# Minibinder mutations against a Flavisolibacter response regulator receiver domain-containing protein

Target sequence: MAKILVIDDDPDIRTVLNILLKKQGHLVDTASREEEVFEKITEFQPAIILLDVLLSGADGRMICQQVKANKETSHISVIMFSAHPGAAGKIDSYGADDFISKPVNTDSLISKIQNQLKLSN

Starting binder sequence: MLRVRFQEIPKSELPRFLKELGITGAKEGEWIPFPDDPNKFLKYKPSKYDPDYVLIIIVKFDPNN

This is the structural model for those sequences.
């Protein structure tokens, strides 16, 4: 069990991931916009952030860079994901701990989350 | 257990993609059940980031998990 913050501006993806991860026994909160992210981190205290690379109005890679640059949040595992082709480049240069390549599916989500939880223990 | 899959594909590939899944009558933005699985659904909608792409979301509910 972990606290997982899902950041995606698509309401269907947020809803589907919220249900999936709660059924896996995790505590889940969501954010849809860049300006919500640090408030949600402060309030929810996630161990893991699932972050869409492509957000309308913002670049998810820059959000990842901001989380890792802040000493109060840099311990949080950031797993980036994207359904859109061509989004995978340079993810590690923004500090992401892992990336889920397309197609994004249940097995890859669960595996990557479990791997990050093992590393932080 | 809820199983999910999402991906974006070129809009031009959508008709073939749906045909290969056996899905007919799909409408943009609506959940459509799979013909042979009453617990499996698809939705497609325009990509927010590329007007030539669509986002496809597939979900499957497993009532025994």
């Amino acid at each position: 069990m972990a606290k997982i913050l899902v950041i995606d501006d698509d309401p269907d993806i947020r809803t589907v991931l919220n249900i999936l991860l709660k059924k896996q026994g995790h505590l889940v909160d969501t954010a849809s916009r860049e300006e919500e992210v640090f408030e949600k981190i402060t309030e929810f205290q996630p161990a893991i952030i699932l972050l869409d690379v492509l957000l309308s109005g913002a670049d998810g890679r820059m959000i990842c860079q901001q989380v890792k640059a802040n000493k109060e949040t840099s311990h949080i595992s950031v797993i980036m994901f994207s359904a859109h082709p061509g989004a995978a480049g340079k993810i590690d240069s923004y500090g992401a701990d892992d990336f889920i390549s397309k197609p994004v599916n249940t097995d890859s989500l669960i595996s990557k989350i479990q791997n990050q939880l093992k590393l932080s223990n | 257990m809820l199983r999910v899959r999402f991906q974006e594909i070129p809009k031009s590939e959508l008709p073939r993609f749906l045909k290969e899944l056996g899905i007919t009558g799909a409408k943009e933005g609506e959940w459509i059940p799979f013909p042979d699985d009453p617990n499996k659904f698809l939705k497609y909608k325009p990509s927010k980031y590329d007007p030539d792409y669509v986002l496809i979301i597939i979900v499957k509910f497993d009532p025994n998990n």

All structures and outcomes here were computed from models of the binding interface, and none was measured.

(1) Q7E ranked higher than the starting design and became the baseline. In the binder's first strand, Glu7 lay against target Pro103 just as Gln7 had. The difference appeared next door, where binder Glu8 gave up hydrogen bonds to target Ala83 and His84 and formed a salt bridge with target Lys102, which binder Phe6 now also touched. The benefit may therefore have been indirect.

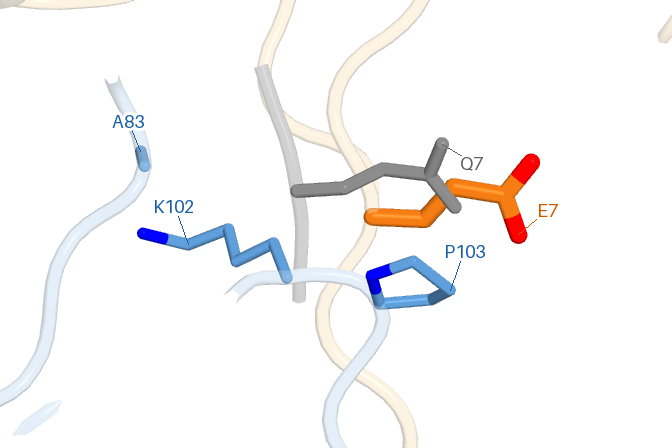
Q7E is shown with the old side chain in gray, the new one in orange, and target Ala83, Lys102 and Pro103 in blue. Dashes in these pictures mark polar contacts in a single prediction; the text counts only contacts that most of the models share.

(2) K43Q was predicted to bind worse than the baseline. Lys43, in the binder's second strand, had formed a salt bridge with target Asp12. Glutamine offered only a hydrogen bond, and binder Ile57 also lost contact with that aspartate. A neutral amide was apparently a poor substitute for a positive charge here.

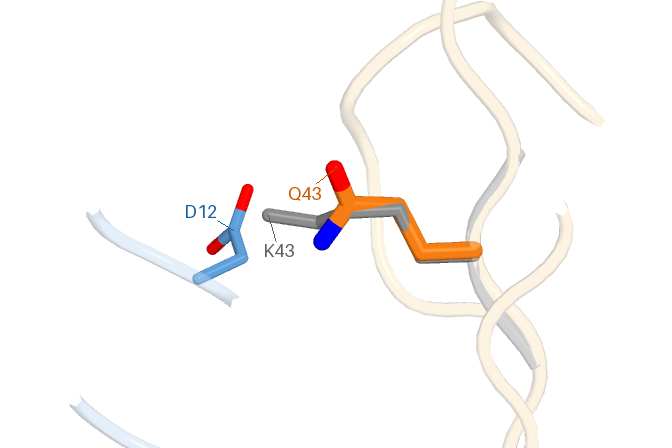
K43Q is shown beside target Asp12.

(3) The triple mutant K43A, K48H and N65S ranked far lower. Binder Ala43 could not reach target Asp12. In a binder loop, Lys48 had made salt bridges with target Asp8, Asp9 and Asp52, whereas the shorter, mostly neutral histidine only grazed the surface. Binder position 65 had no lasting contact either way. Removing two positive charges from this acidic patch probably caused the drop, though their shares could not be separated.

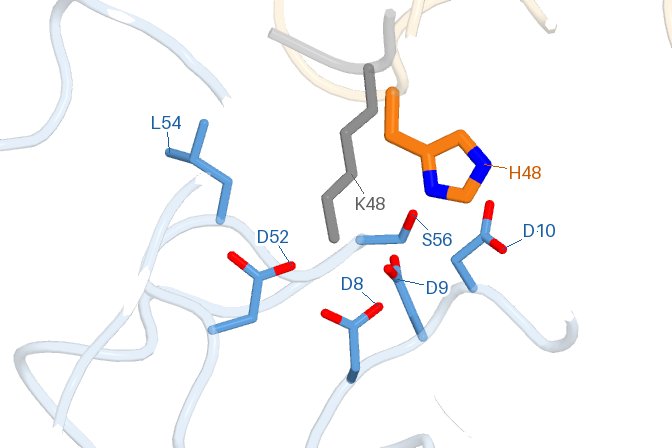
K48H is shown with target Asp8, Asp9, Asp10, Asp52, Leu54 and Ser56.

(4) Combining F6T, E8D and K43R made predicted binding much worse. In the binder's first strand, Phe6 had covered target Ile13, Val16, Leu17, Lys102 and Val104. Threonine kept the backbone hydrogen bond to target Val104 but packed only against Ile13. Binder Asp8 and Arg43 preserved the salt bridges to target Lys102 and Asp12, respectively, so lost hydrophobic packing at position 6 seemed the likeliest cause.

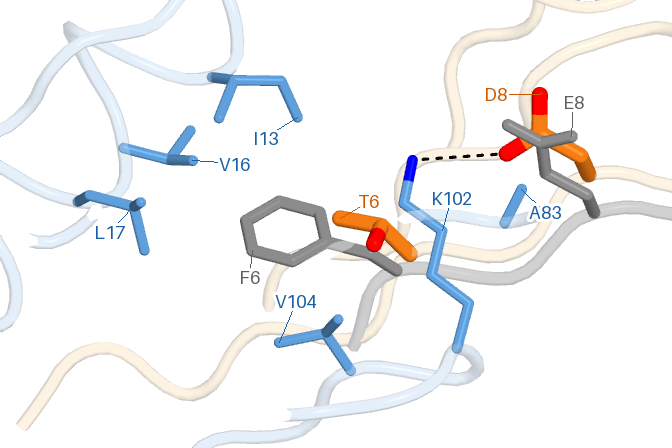
F6T and E8D are shown with target Ile13, Val16, Leu17, Ala83, Lys102 and Val104.

(5) R3Q with Y49W left the ranking about the same, and neither was kept. Binder Gln3 lost the arginine's salt bridge to target Asp107. In the binder's loop, Trp49 lacked the tyrosine's hydrogen bond to target Asp52, but stayed against Leu54 and Ala83 and added His84. Either the two polar contacts mattered little or the broader ring made up for them.

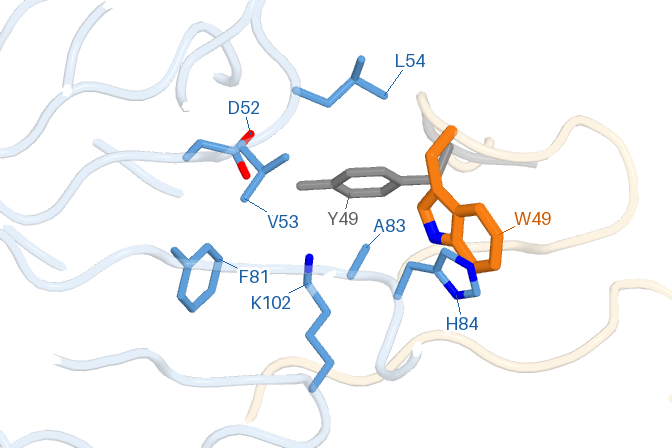
Y49W is shown among target residues including Asp52, Leu54, Ala83 and His84.

(6) The M1L and F6L mutant was predicted to bind about as well as the baseline, which stayed in place. Binder position 1 only brushed the target with either side chain. Binder Leu6 retained target Ile13, Lys102 and Val104, along with the backbone hydrogen bond, but no longer reached Val16 or Leu17. A smaller hydrophobic residue thus seemed tolerable in this setting.

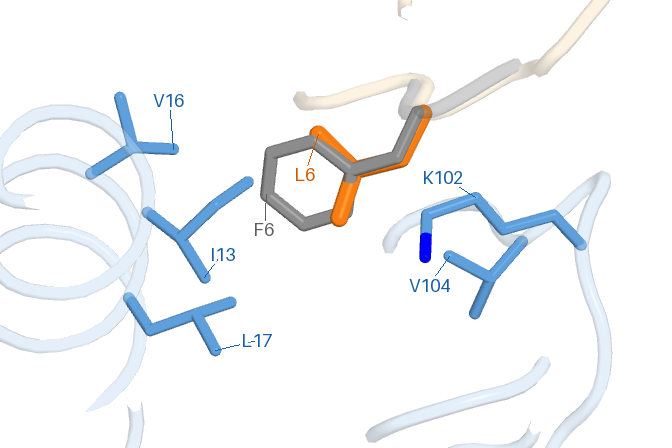
F6L is shown with target Ile13, Val16, Leu17, Lys102 and Val104.

(7) E8G and K43E together ranked lower. Binder Gly8 lost the salt bridge to target Lys102, although its backbone made hydrogen bonds to that residue and Ala83. Binder Glu43 put a negative charge beside target Asp12, replacing an attraction with a likely repulsion. This agreed with the result for K43Q, but either mutation could have contributed.

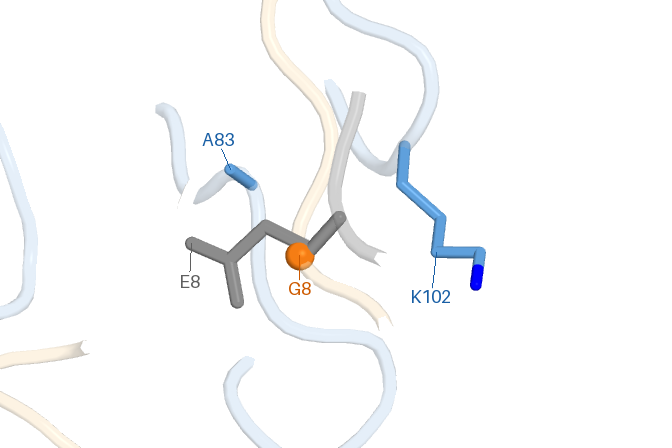
E8G is shown near target Ala83 and Lys102.

(8) With L2Y, L55Y and I57E, the design ranked far lower. Binder Leu2 had rested on target Ile19 and Leu20. In the binder's third strand, Leu55 had touched target Ile13 and Lys102, and Ile57 had touched target Asp12. The mutant could not be placed reliably on the target, so its contacts were unknown. Crowding by the tyrosines and repulsion between the new glutamate and target Asp12 were both possible.

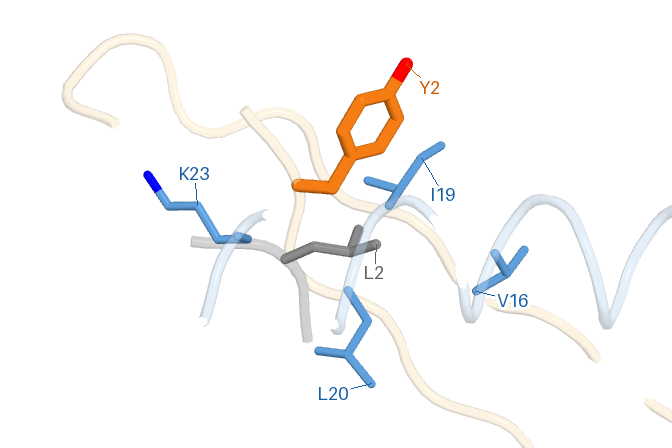
L2Y is shown with target Val16, Ile19, Leu20 and Lys23.

(9) R16A made no appreciable difference to the ranking and was not carried forward. This position lay in the binder's helix, where neither arginine nor alanine made a persistent contact with the target.

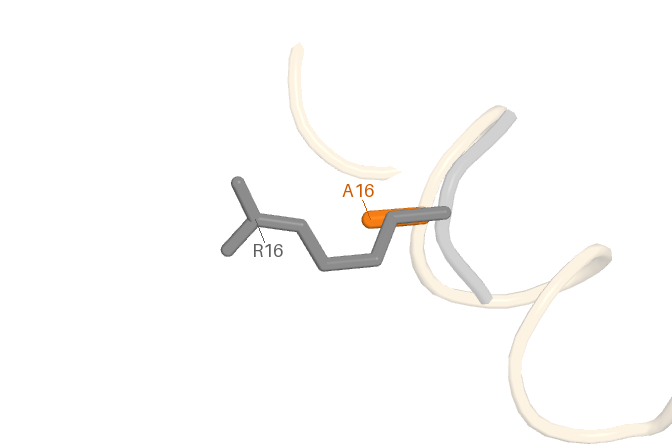
R16A is shown with no target residue close enough to draw.

(10) The double mutant L2F and V4F was predicted to bind better and became the baseline, with Q7E retained. Binder Phe2 kept target Ile19 and Leu20 and added Val16 and Lys23. Binder Phe4 kept the valine's contacts with target Val16 and Leu20 and extended to Leu17, Val104, Asn105, Thr106 and Leu109, with its backbone hydrogen bonds to Thr106 intact. The two rings on the first strand appeared to fill a largely hydrophobic surface between target helices more completely.

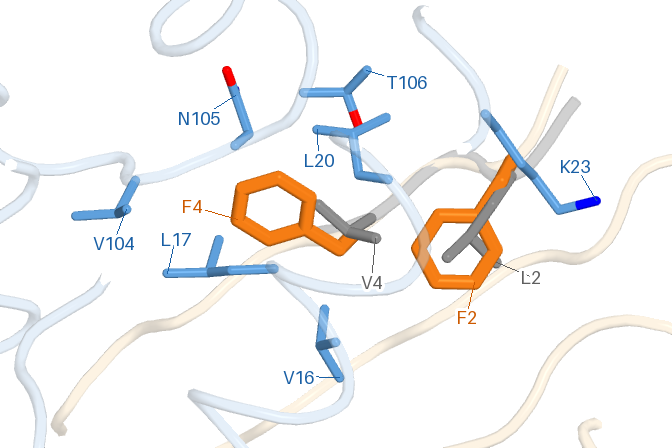
V4F and L2F are shown with target Val16, Leu17, Leu20, Lys23, Val104, Asn105 and Thr106.

(11) E8R, K48L and Y53L ranked far below the new baseline. Binder Glu8, which in that baseline hydrogen-bonded to target Ala83 and His84, became an arginine paired with target Asp52, while binder Tyr49 lost its hydrogen bond to the same aspartate. Binder Leu48 touched target Asp9 without the lysine's salt bridge, and binder Leu53 gave up most of the tyrosine's packing against target His84 and Pro85. The new ion pair evidently did not offset these losses.

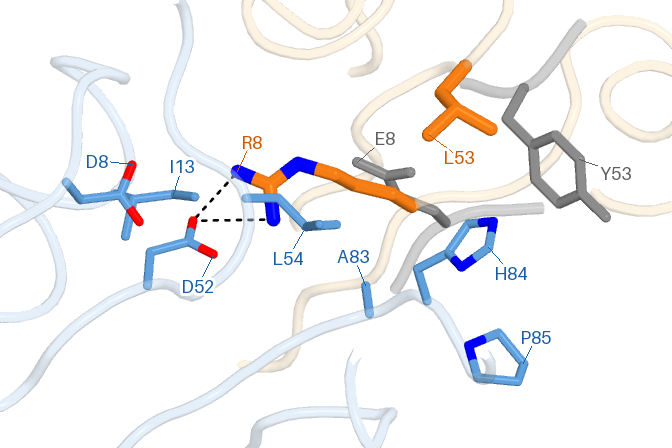
E8R and Y53L are shown among target residues including Asp52, Leu54, Ala83, His84 and Pro85.

(12) Predicted binding was worse with F2L, F6I and E7Q. Along the binder's first strand, Leu2 lost target Lys23, Ile6 lost target Val16 and Leu17 while gaining Lys102, and Gln7 lay against target Pro103 in place of the salt bridge that Glu7 made to target Lys102 in this baseline. Removing two rings plausibly thinned the hydrophobic packing, but this mutant isolated none of the three mutations.

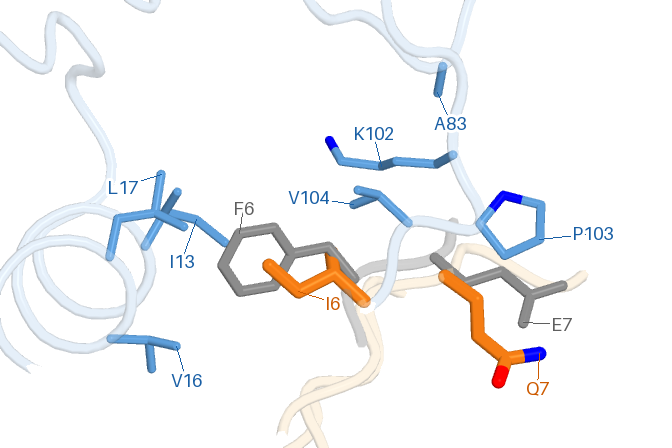
F6I and E7Q are shown with target residues including Ile13, Val16, Leu17, Lys102 and Pro103.

(13) F6N alone ranked far lower. Binder Asn6 kept the backbone hydrogen bond to target Val104 and touched Lys102, but the ring's packing against target Ile13, Val16, Leu17 and Val104 was gone. A small polar amide was presumably ill suited to this nonpolar patch, and backbone pairing did not seem enough to compensate.

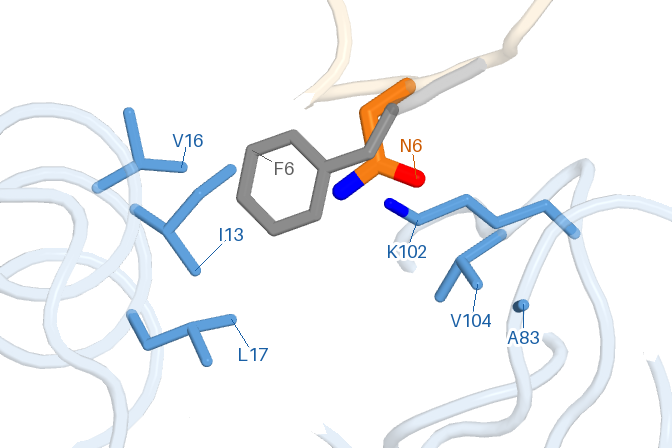
F6N is shown with target Ile13, Val16, Leu17, Ala83, Lys102 and Val104.

(14) The mutant carrying F2L, F4V and E8D was predicted to bind worse. Returning to the starting residues narrowed the packing of binder position 2 to target Ile19 and Leu20, and that of position 4 to target Val16 and Leu20. The shorter binder Asp8 also lost the hydrogen bonds to target Ala83 and His84. The result fitted a preference for the larger rings, although E8D may have added to the cost.

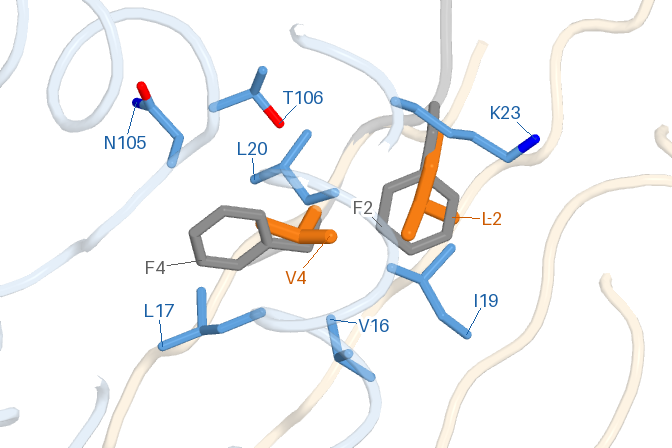
F4V and F2L are shown with target Val16, Leu17, Ile19, Leu20, Lys23, Asn105 and Thr106.

(15) R5E ranked about level with the baseline and was not kept. Arg5, in the binder's first strand, had only skimmed target Pro103, Val104 and Asn105. Glutamate settled against target Asn105, and binder Tyr49 gained a hydrogen bond to target Ser82. Neither residue at position 5 had a charged partner on the target, which may explain why reversing the charge mattered so little.

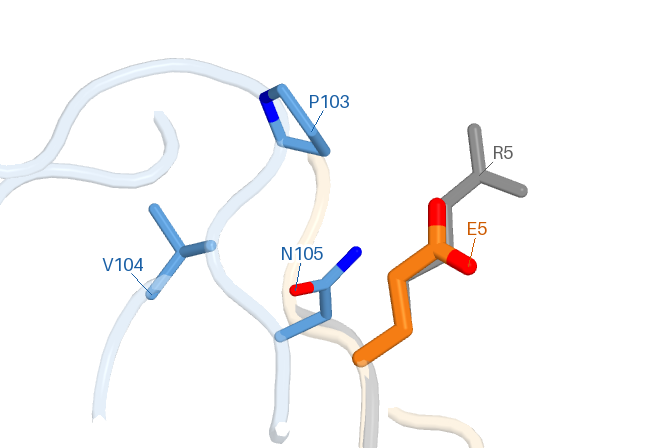
R5E is shown beside target Pro103, Val104 and Asn105.

(16) Pairing F6I with N65Q lowered the ranking. Binder Ile6 again gained target Lys102 but missed Val16 and Leu17, and binder Val59 lost target Val16 too. The binder's terminal Asn65 had only a glancing contact to lose, with target Lys23, making F6I the likelier cause. Leucine had been tolerated in mutant 6 with the same contacts as isoleucine, so these did not explain the difference. Side-chain shape or the changed baseline might have mattered.

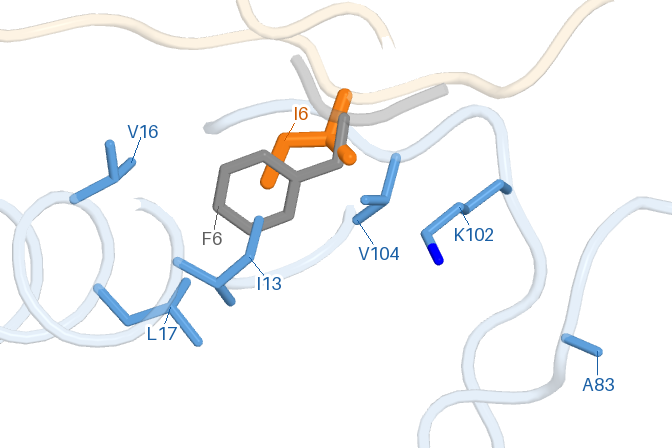
F6I is shown with target Ile13, Val16, Leu17, Ala83, Lys102 and Val104.

(17) On its own, F2L was predicted to bind worse. Binder Leu2 still met target Val16, Ile19 and Leu20 but fell short of Lys23. This isolated a contribution from binder Phe2, probably because its ring covered more of the target helix, including the nonpolar stretch of the lysine side chain.

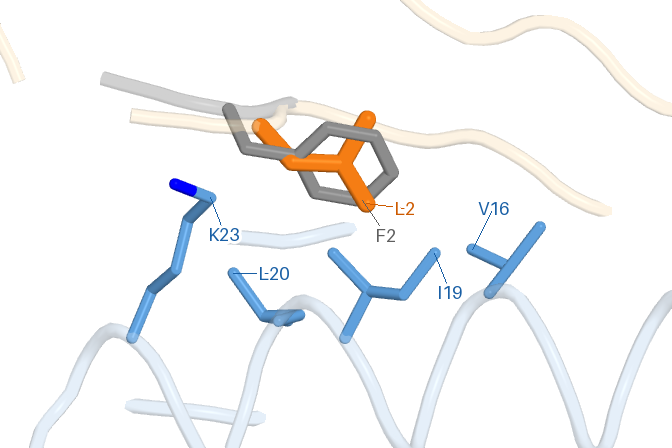
F2L is shown against target Val16, Ile19, Leu20 and Lys23.

(18) M1G, E7Q and S12K together ranked higher, and all three were kept. Binder Gly1 shed the methionine's faint contacts, and position 12 in the binder's helix made no lasting contact before or after. Binder Gln7 traded the salt bridge with target Lys102 for packing against Pro103, while binder Glu8 left target Ala83 and paired with Lys102. The contacts did not clearly explain the gain, especially since the opposite mutation, Q7E, had helped earlier.

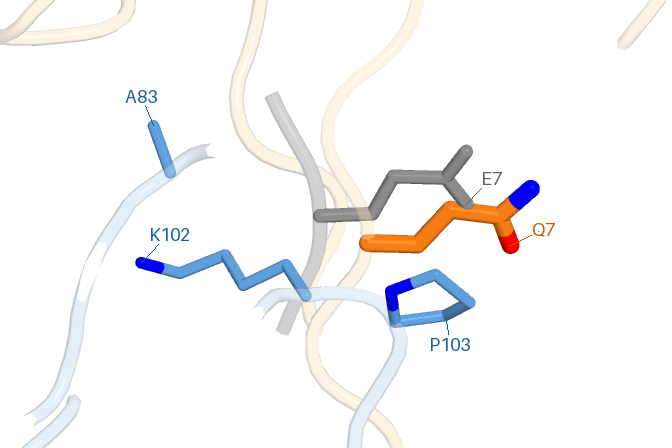
E7Q is shown with target Ala83, Lys102 and Pro103.

Mutant 18 was the best design overall. It differed from the start by M1G, L2F, V4F and S12K, ranked far higher, and had a confidently predicted interface.

Final binder sequence: GFRFRFQEIPKKELPRFLKELGITGAKEGEWIPFPDDPNKFLKYKPSKYDPDYVLIIIVKFDPNN

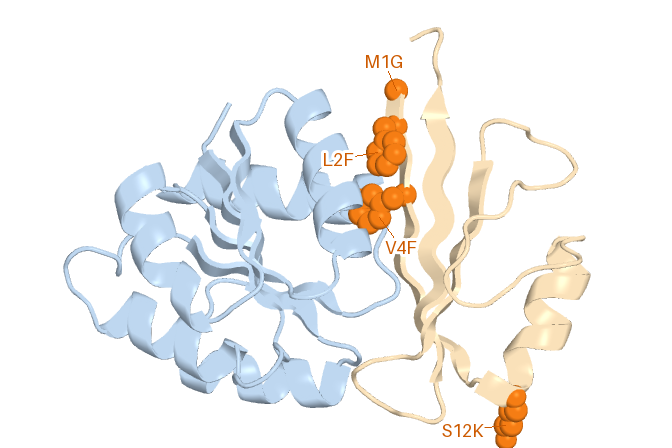
The final complex is shown with the target in pale blue, the binder in pale orange, and side chains that differ from the start as orange spheres.

The predictions favored a binder strand that paired its backbone with target Val104 and Thr106 and laid large hydrophobic side chains across target Ile13, Val16, Leu17, Ile19 and Leu20. The best design had phenylalanine at binder positions 2, 4 and 6. Single mutations supported this at positions 2 and 6, whereas position 4 changed only alongside others. Small polar residues at position 6 were strongly disfavored, and both isoleucine mutants there ranked lower, although leucine was tolerated in an earlier baseline.

The predictions also favored positive charge facing target Asp8, Asp9, Asp10, Asp12 and Asp52, supplied by binder Lys43, Lys48 and the unvaried Lys45. Every mutant with a neutral or acidic residue at position 43, or without lysine at 48, ranked lower, making these replacements ones to avoid. In the final model, binder Glu8 paired with target Lys102, the ring of binder Tyr49 covered target Leu54 and Ala83, and binder Leu55, Ile57 and Val59 added nonpolar packing, though their separate contributions were not established. Binder positions 5 and 16 accepted the substitutions tried with little predicted effect.